The target is a response regulator from Gracilibacillus, or possibly one domain of it.

Target sequence: MQKTVLVVDDQMGIRLLLEEVIQSEGYQVELAMNGREADEFIQKKAPDLIILDYKLPIIDGATLLKQLEDQGLMIPTIVMSGLPERAQEQVKGIKSVKKITEKPFQLDDMRQMVHSLLRE

The starting design was a helical minibinder of 72 residues: DPSERKIYEKYKPKLREFLREIRRELYSKGGLNREEINEEVREQFKEFLREEIEESEDPKEKELLRTILDVI

Co-folded model of the target and the binder:
């Protein structure tokens, strides 16, 4: 019943902010600092939504998402990027990517995207 | 990191209060007036963050607060 969001970002401020935003909407939150931690969590238990910094250390976001799709794990994903047009080109064809948002992002837009993708 | 968690716990109540205020205004009736009220709430919180950044002597605390300030 309670849905889980995985937030993947190497900046603590972003992880803290998104954790509070998403928890205030009634969802469970898990945090990862890089693509490896994200992959480890996802392999153990797939979340209902991923919020992912496009540029991650160790395993970048596009690589992680392609690997997950190749495994048949189709988890809805919001991609955050400082260069959203470039991120769009790199994730083109990855069906799990549902939204790409600019970083820095607007809190209200993030809340609306999360709600839209996690509709009851 | 324990030091980052202490910083998080210090600012968590203020962040929750801000998010609650923004959420309440989003669910109120009245279209465009929402944008103006939300902007005032954001500016008050931004000013709080700027003052905390100025007074802080902890580089990790400053970095966290600046990151939050950049996205709200």
């Amino acid at each position: 019943m309670q849905k889980t969001v995985l937030v993947v970002d190497d900046q603590m401020g972003i992880r803290l902010l998104l954790e509070e935003v998403i928890q205030s909407e009634g969802y469970q939150v898990e945090l990862a600092m890089n693509g490896r931690e994200a992959d480890e969590f996802i392999q153990k238990k797939a979340p209902d939504l991923i919020i992912l910094d496009y540029k991650l250390p160790i395993i970048d976001g596009a690589t992680l998402l392609k690997q997950l799709e190749d495994q048949g794990l189709m988890i809805p994903t919001i991609v955050m990027s400082g260069l959203p047009e470039r991120a769009q080109e790199q994730v083109k064809g990855i069906k799990s990517v549902k939204k790409i948002t600019e970083k820095p992002f607007q809190l209200d837009d993030m809340r609306q995207m999360v709600h839209s993708l996690l509709r009851e | 990191d324990p030091s980052e968690r202490k910083i998080y716990e210090k600012y968590k109540p203020k962040l929750r209060e801000f998010l609650r205020e923004i959420r309440r205004e989003l669910y109120s009736k009245g279209g465009l007036n929402r944008e103006e009220i939300n902007e005032e709430v954001r500016e008050q919180f931004k000013e709080f963050l700027r003052e905390e950044i100025e007074e802080s002597e902890d580089p990790k605390e400053k970095e966290l607060l600046r990151t939050i300030l950049d996205v709200i």

The site on the target combined a helix bearing Met12, Gly13, Ile14, Leu16, Leu17, Glu19 and Glu20 with the stretch from Lys103 to Arg111, offering greasy surface alongside charged and polar groups. Every structure here was computed, and every binding outcome was inferred from those models rather than measured. Mutations always refer to the binder, and each design was made from the best one so far, the current lead.

## Design 1: R42K

Arg42, on the binder's second helix, had no steady contact with the target. With R42K, predicted binding was flat against the starting design. The lysine only grazed the target's Gln106, so exchanging one long, flexible cation for another seemed to offer little.

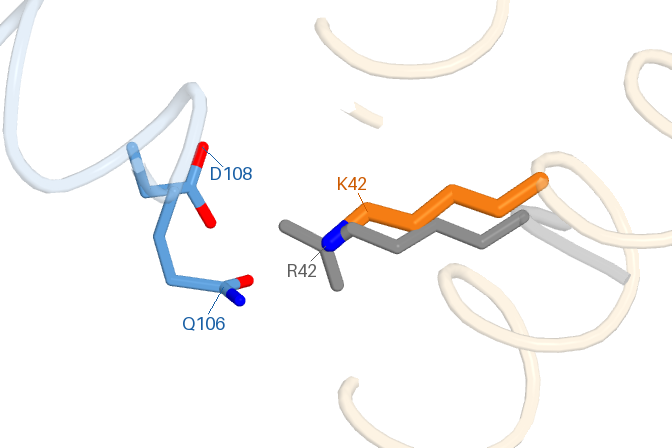
R42K near the target's Gln106 and Asp108, with the old side chain gray, the new one orange and target residues blue. Dashes in these pictures mark polar contacts in a single prediction; the text goes by what most predictions agree on, which may be fewer bonds.

## Design 2: R23N

On the binder's first helix, Arg23 hydrogen-bonded to the backbone of the target's Ser24 but lay close to the like charge of its Arg111. R23N was predicted to be, most likely, a neutral change. The asparagine hydrogen-bonded to that arginine instead, apparently a fair trade of one polar contact for another.

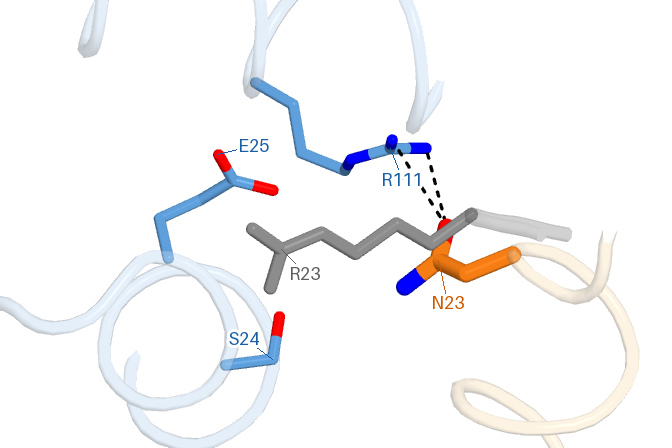
R23N beside the target's Ser24, Glu25 and Arg111.

## Design 3: T67V

Thr67, on the binder's third helix, rested against the target's Gly13 and Ile14. The T67V variant was compared with the current lead, and its predicted binding was judged equivalent. Valine has much the same shape and kept both contacts, suggesting that the hydroxyl was dispensable.

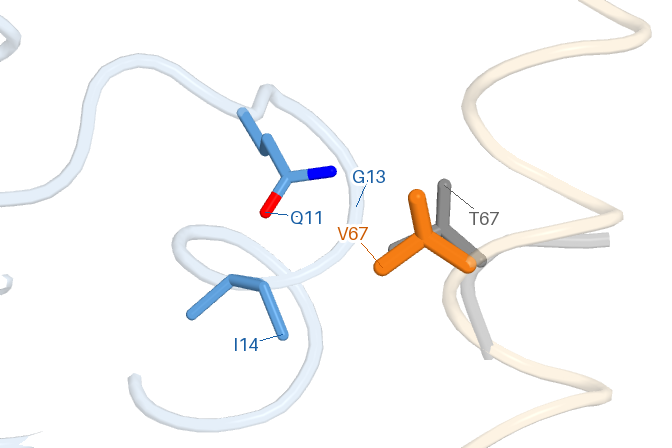
T67V with the target's Gln11, Gly13 and Ile14.

## Design 4: L26H

Leu26, on the binder's first helix, made no lasting target contact. In the model, L26H probably left the binder holding on just as tightly. The histidine merely brushed the target's Asp108, presumably too lightly to matter.

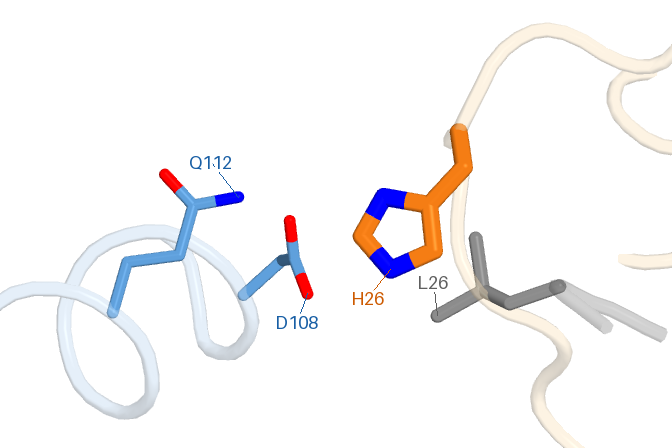
L26H near the target's Asp108 and Gln112, with the old binder laid onto the new pose.

## Design 5: F18W

Phe18, on the binder's first helix, leaned on the target's Leu107. F18W left predicted binding level with the current lead. Tryptophan covered the same leucine, so either aromatic ring seemed adequate. A new salt bridge from binder Lys12 to target Glu19 brought no evident advantage.

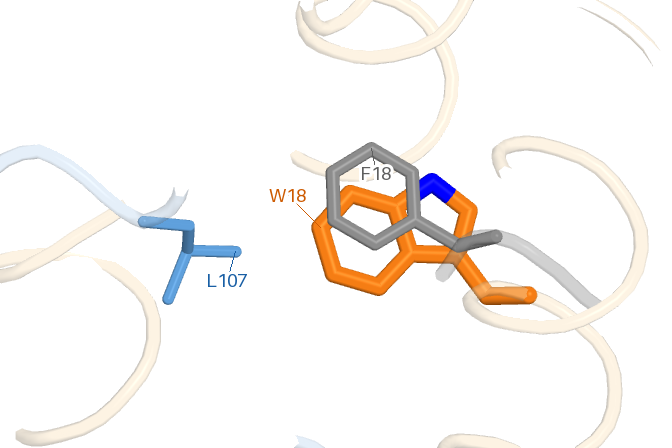
F18W beside the target's Leu107.

## Design 6: R23L

R23L put a hydrocarbon side chain where the binder's Arg23 had hydrogen-bonded to the backbone of the target's Ser24. The prediction was that this probably made a worse binder. No reliable pose emerged, so the new contacts could not be read. Since asparagine had been tolerated, the position may need hydrogen bonding more than charge.

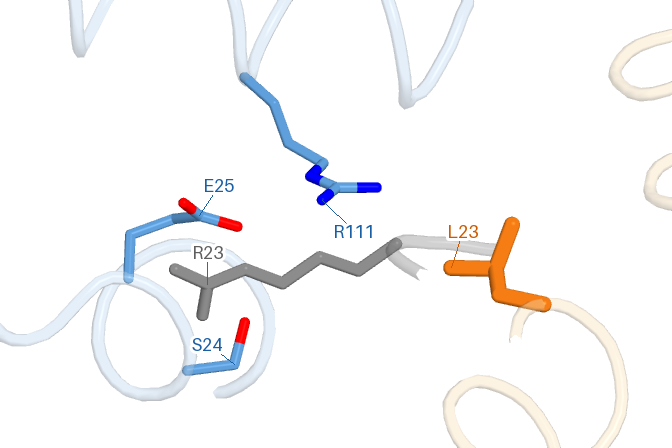
R23L laid onto the earlier design's pose, near the target's Ser24, Glu25 and Arg111.

## Design 7: E4R and R23L

This design paired R23L with E4R, reversing the charge of the binder's Glu4, which lay against the target's Met12 from the first helix. Against the current lead, its predicted binding was judged far worse. Again the pose was uncertain. The steeper fall than with R23L alone suggested that E4R added harm, at least in this combination. The starting design remained the lead.

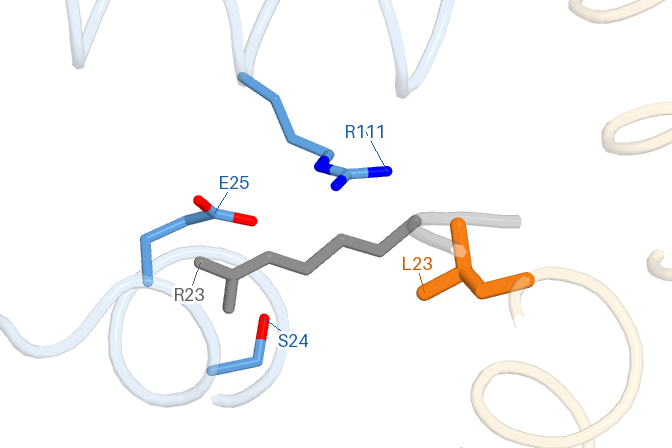
R23L in the double mutant, laid onto the earlier design's pose near the target's Ser24, Glu25 and Arg111.

## Design 8: R42H

R42H placed a compact ring at the binder's Arg42, which had no steady partner on the target. By prediction, it probably left the binder gripping far more tightly, and this design became the current lead.

His42 packed against the target's Gln106 and hydrogen-bonded to the backbone of its Leu107. Nearby, binder Asn38 gained packing and a hydrogen bond with target Asp108, while binder Lys12 formed a salt bridge with target Glu19. In exchange, the binder's Leu15 lost the target's Leu17 and Glu20, and its Leu19 also lost that glutamate. Histidine's short, fairly rigid side chain plausibly presented a hydrogen-bonding group where the longer arginine and lysine could not settle, anchoring the second helix.

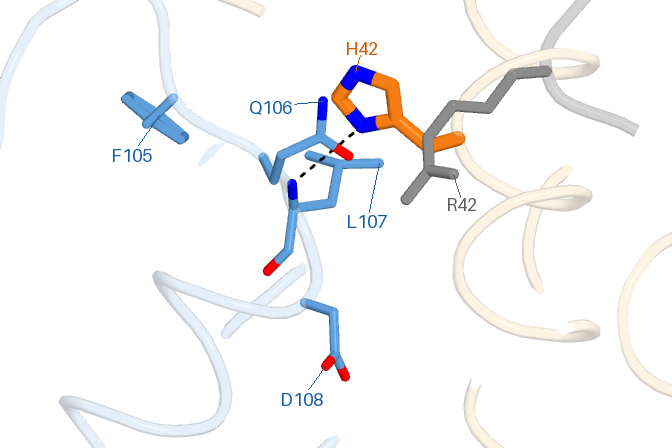
R42H with the target's Phe105, Gln106, Leu107 and Asp108.

## Design 9: L19F and L64V

By now Leu19, on the binder's first helix, had no steady target contact, while Leu64, on its third, touched the target's Met12, Gly13 and Leu16. With L19F and L64V, predicted binding went up against the current lead, and both were carried forward.

Phe19 reached the target's Glu20 and Leu107, whereas Val64 kept only its Met12. The binder's Ile7 also settled against that methionine, though its Lys12 lost a salt bridge to target Glu20 and its Phe45 left target Leu107. The larger ring may have bridged the two parts of the site while the smaller valine eased the fit, but neither mutation was tested alone.

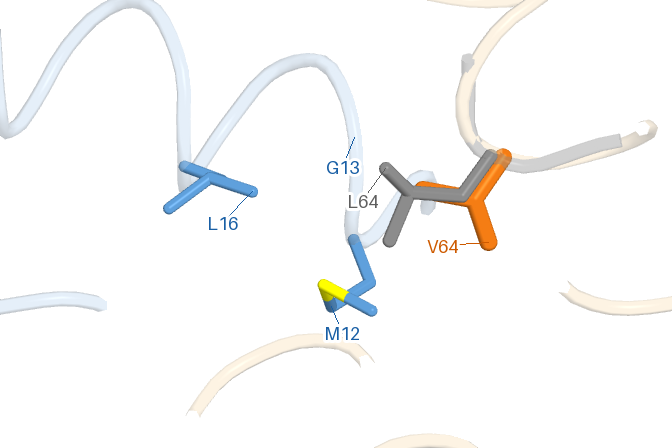
L64V beside the target's Met12, Gly13 and Leu16.

## Design 10: K12T

From the binder's first helix, Lys12 lay across the target's Leu16, paired with its Glu19 and hydrogen-bonded to its Gln23. K12T was modelled as probably a weaker binder and was not kept.

Threonine retained only the leucine contact, and the pose shifted. The binder's Arg16 took up the salt bridge to target Glu19 and, with binder Phe19, met target Leu16. Meanwhile the binder's Glu4 and Ile7 came off target Met12, and its Tyr8 off target Leu16. Lysine's reach and charge likely helped hold this helix in register.

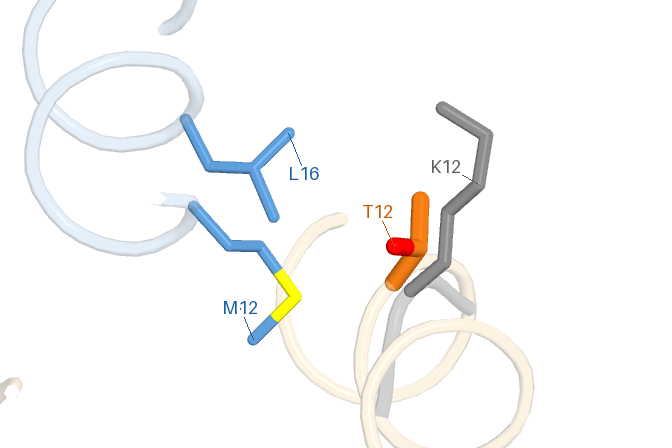
K12T near the target's Met12 and Leu16, with the old binder laid onto the new pose.

## Design 11: H42R and T67A

H42R restored arginine where histidine engaged the target's Gln106 and Leu107, and T67A trimmed the threonine now touching the target's Gln11 and Ile14. Set against the current lead, the variant was judged worse in predicted binding. Arg42 lost the backbone hydrogen bond and only skimmed target Gln106, while Ala67 scarcely reached the threonine's partners. Design 8 made the loss of histidine the likelier cause, although this pair could not separate the two.

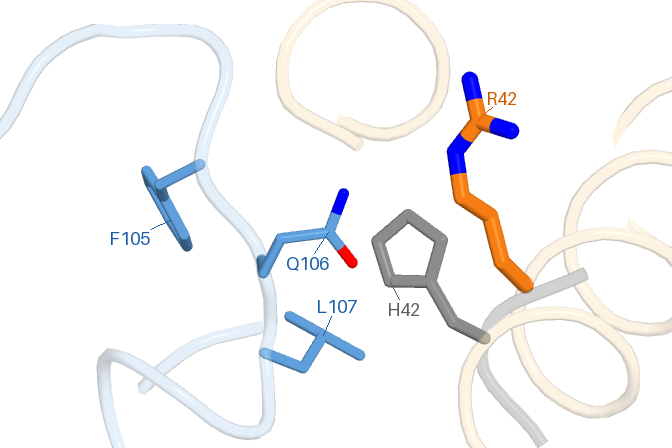
H42R with the target's Phe105, Gln106 and Leu107.

## Design 12: R16P and E39D

Arg16, on the binder's first helix, packed and formed a salt bridge with the target's Glu20 and hydrogen-bonded to its Gln23. Glu39, on the binder's second helix, had no steady partner. Together, R16P and E39D probably left computed binding just as tight.

Pro16 kept only the packing, and Asp39 grazed target Gln106. New packing of binder Lys12 on target Glu19 and binder Leu15 on target Glu20 may have offset both the lost polar bonds and proline's usual cost in a helix. The lead was unchanged.

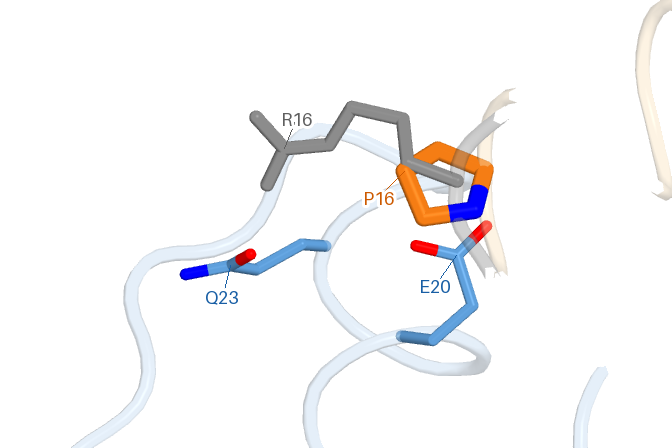
R16P beside the target's Glu20 and Gln23.

## Design 13: E25L

Glu25, on the binder's first helix, did not steadily touch the target. With E25L, predicted binding stayed flat against the current lead. Leucine found no partner either, as would fit a position outside the interface.

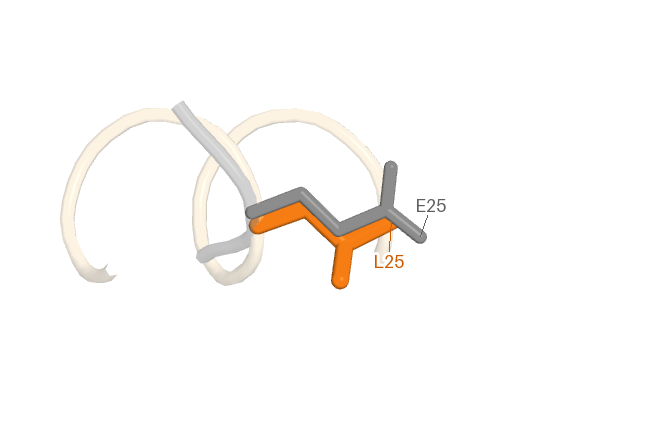
E25L, with no target residue close enough to be drawn.

## Design 14: R16K and T67A

R16K changed the cation facing the target's Glu20 and Gln23, while T67A shortened the side chain against its Gln11 and Ile14. The pair was predicted to be probably neutral. Lys16 kept just the packing on the glutamate, and Ala67 made only glancing contacts. Tolerance of alanine here pointed further to H42R as the trouble in design 11.

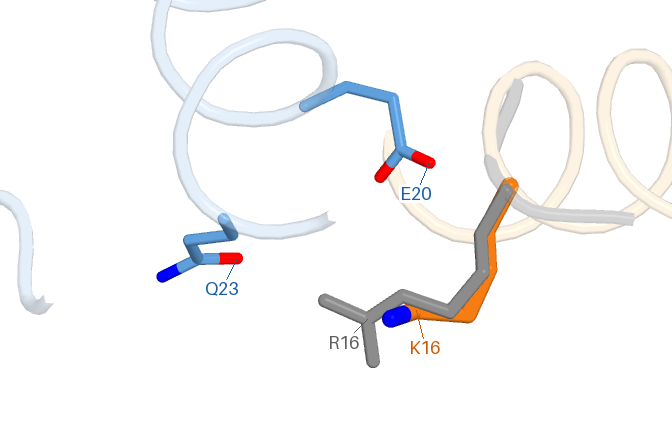
R16K in the double mutant, with the target's Glu20 and Gln23.

## Design 15: I72E

Ile72, the binder's last residue, sat in a loop against the target's Leu107. When the I72E variant was weighed against the current lead, its predicted binding was judged far worse.

Glutamate still touched the leucine, but binder His42 lost both its packing and its backbone hydrogen bond, and binder Val71 came away from target Lys103. A carboxylate is costly to strip of water against a greasy surface, and here it may also have unsettled the histidine anchored at the same leucine.

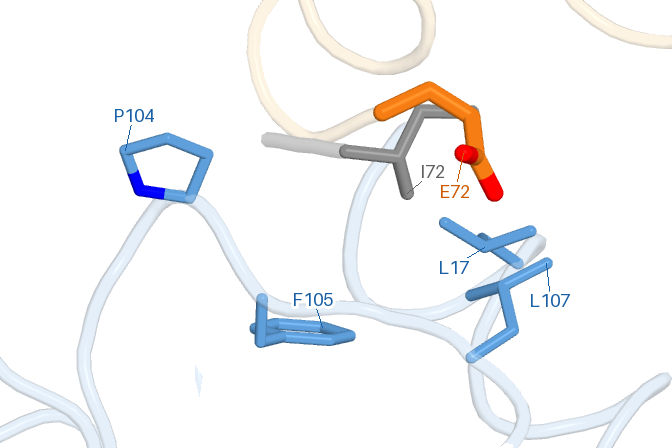
I72E among the target's Leu17, Pro104, Phe105 and Leu107.

## Design 16: V64T

The binder's Val64 touched the target's Met12. V64T probably left the binder attached just as tightly, according to the model. Threonine preserved the contact, suggesting that a small branched side chain sufficed even with a hydroxyl.

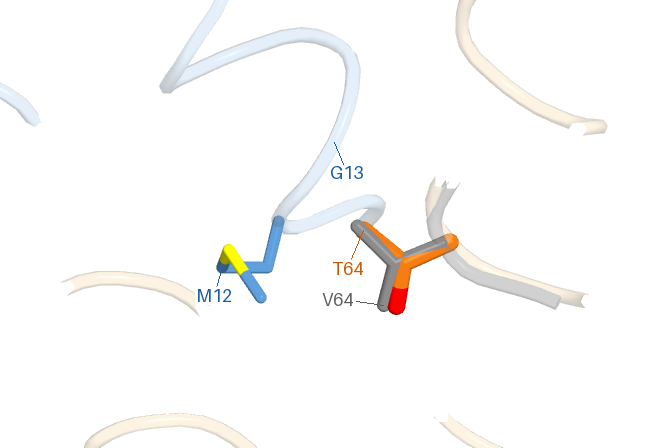
V64T beside the target's Met12 and Gly13.

## Design 17: R16K

Here R16K came alone, replacing the arginine that engaged the target's Glu20 and Gln23. Predicted binding was flat against the current lead. Lysine kept the packing and salt bridge with the glutamate, so the lost hydrogen bond to the glutamine appeared to matter little.

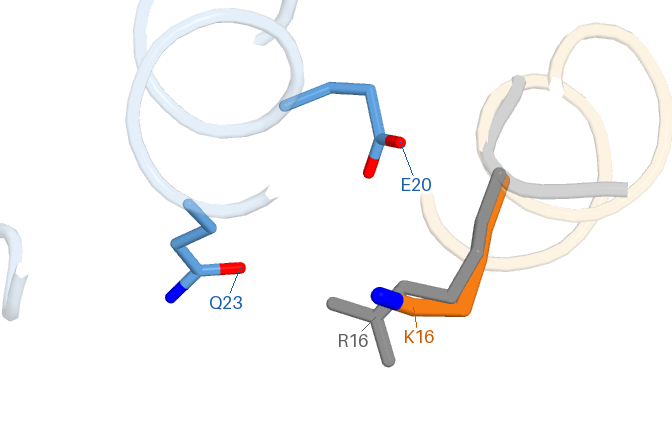
R16K with the target's Glu20 and Gln23.

## The final design

The best design overall was design 9, carrying R42H, L19F and L64V. It was predicted to bind far better than the start, with a confidently modelled interface.

Final sequence: DPSERKIYEKYKPKLREFFREIRRELYSKGGLNREEINEEVHEQFKEFLREEIEESEDPKEKEVLRTILDVI

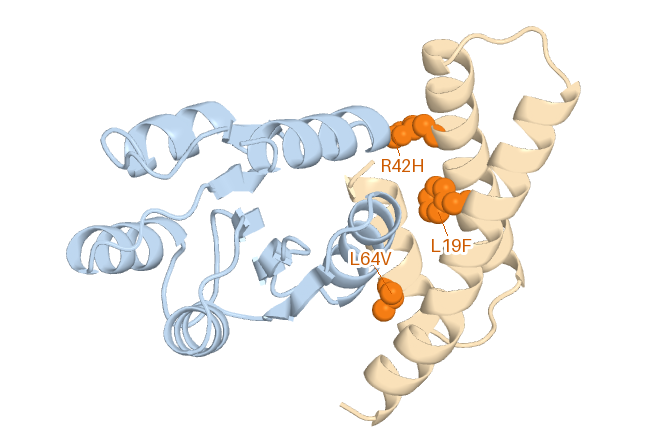
The final complex, with the target pale blue, the binder pale orange and side chains that differ from the start as orange spheres.

## What this target wants

The predictions favored a binder that gathered around the target's Leu107. That meant histidine at binder position 42 to reach its backbone, supported by Asn38 on the neighboring target Asp108, and hydrophobic Ile72 against the leucine itself. Binder Phe19 joined this cluster and was favored together with Val64, while binder Val71 made a backbone hydrogen bond with target Phe105.

Along the target's helix, the models preferred a long, positive side chain at binder position 12 to reach target Glu19, with the binder's Glu4, Ile7, Tyr8 and Leu15 covering target Met12 and Leu16, and its Phe45 and Ile68 covering target Leu17. Binder position 23 appeared to need a polar side chain, whereas 16, 18 and 67 accepted the substitutions tried, and 64 took threonine as readily as valine. The predictions argued against a negative charge at binder position 72, a long flexible cation at 42, threonine at 12, and leucine at 23, especially alongside arginine at 4.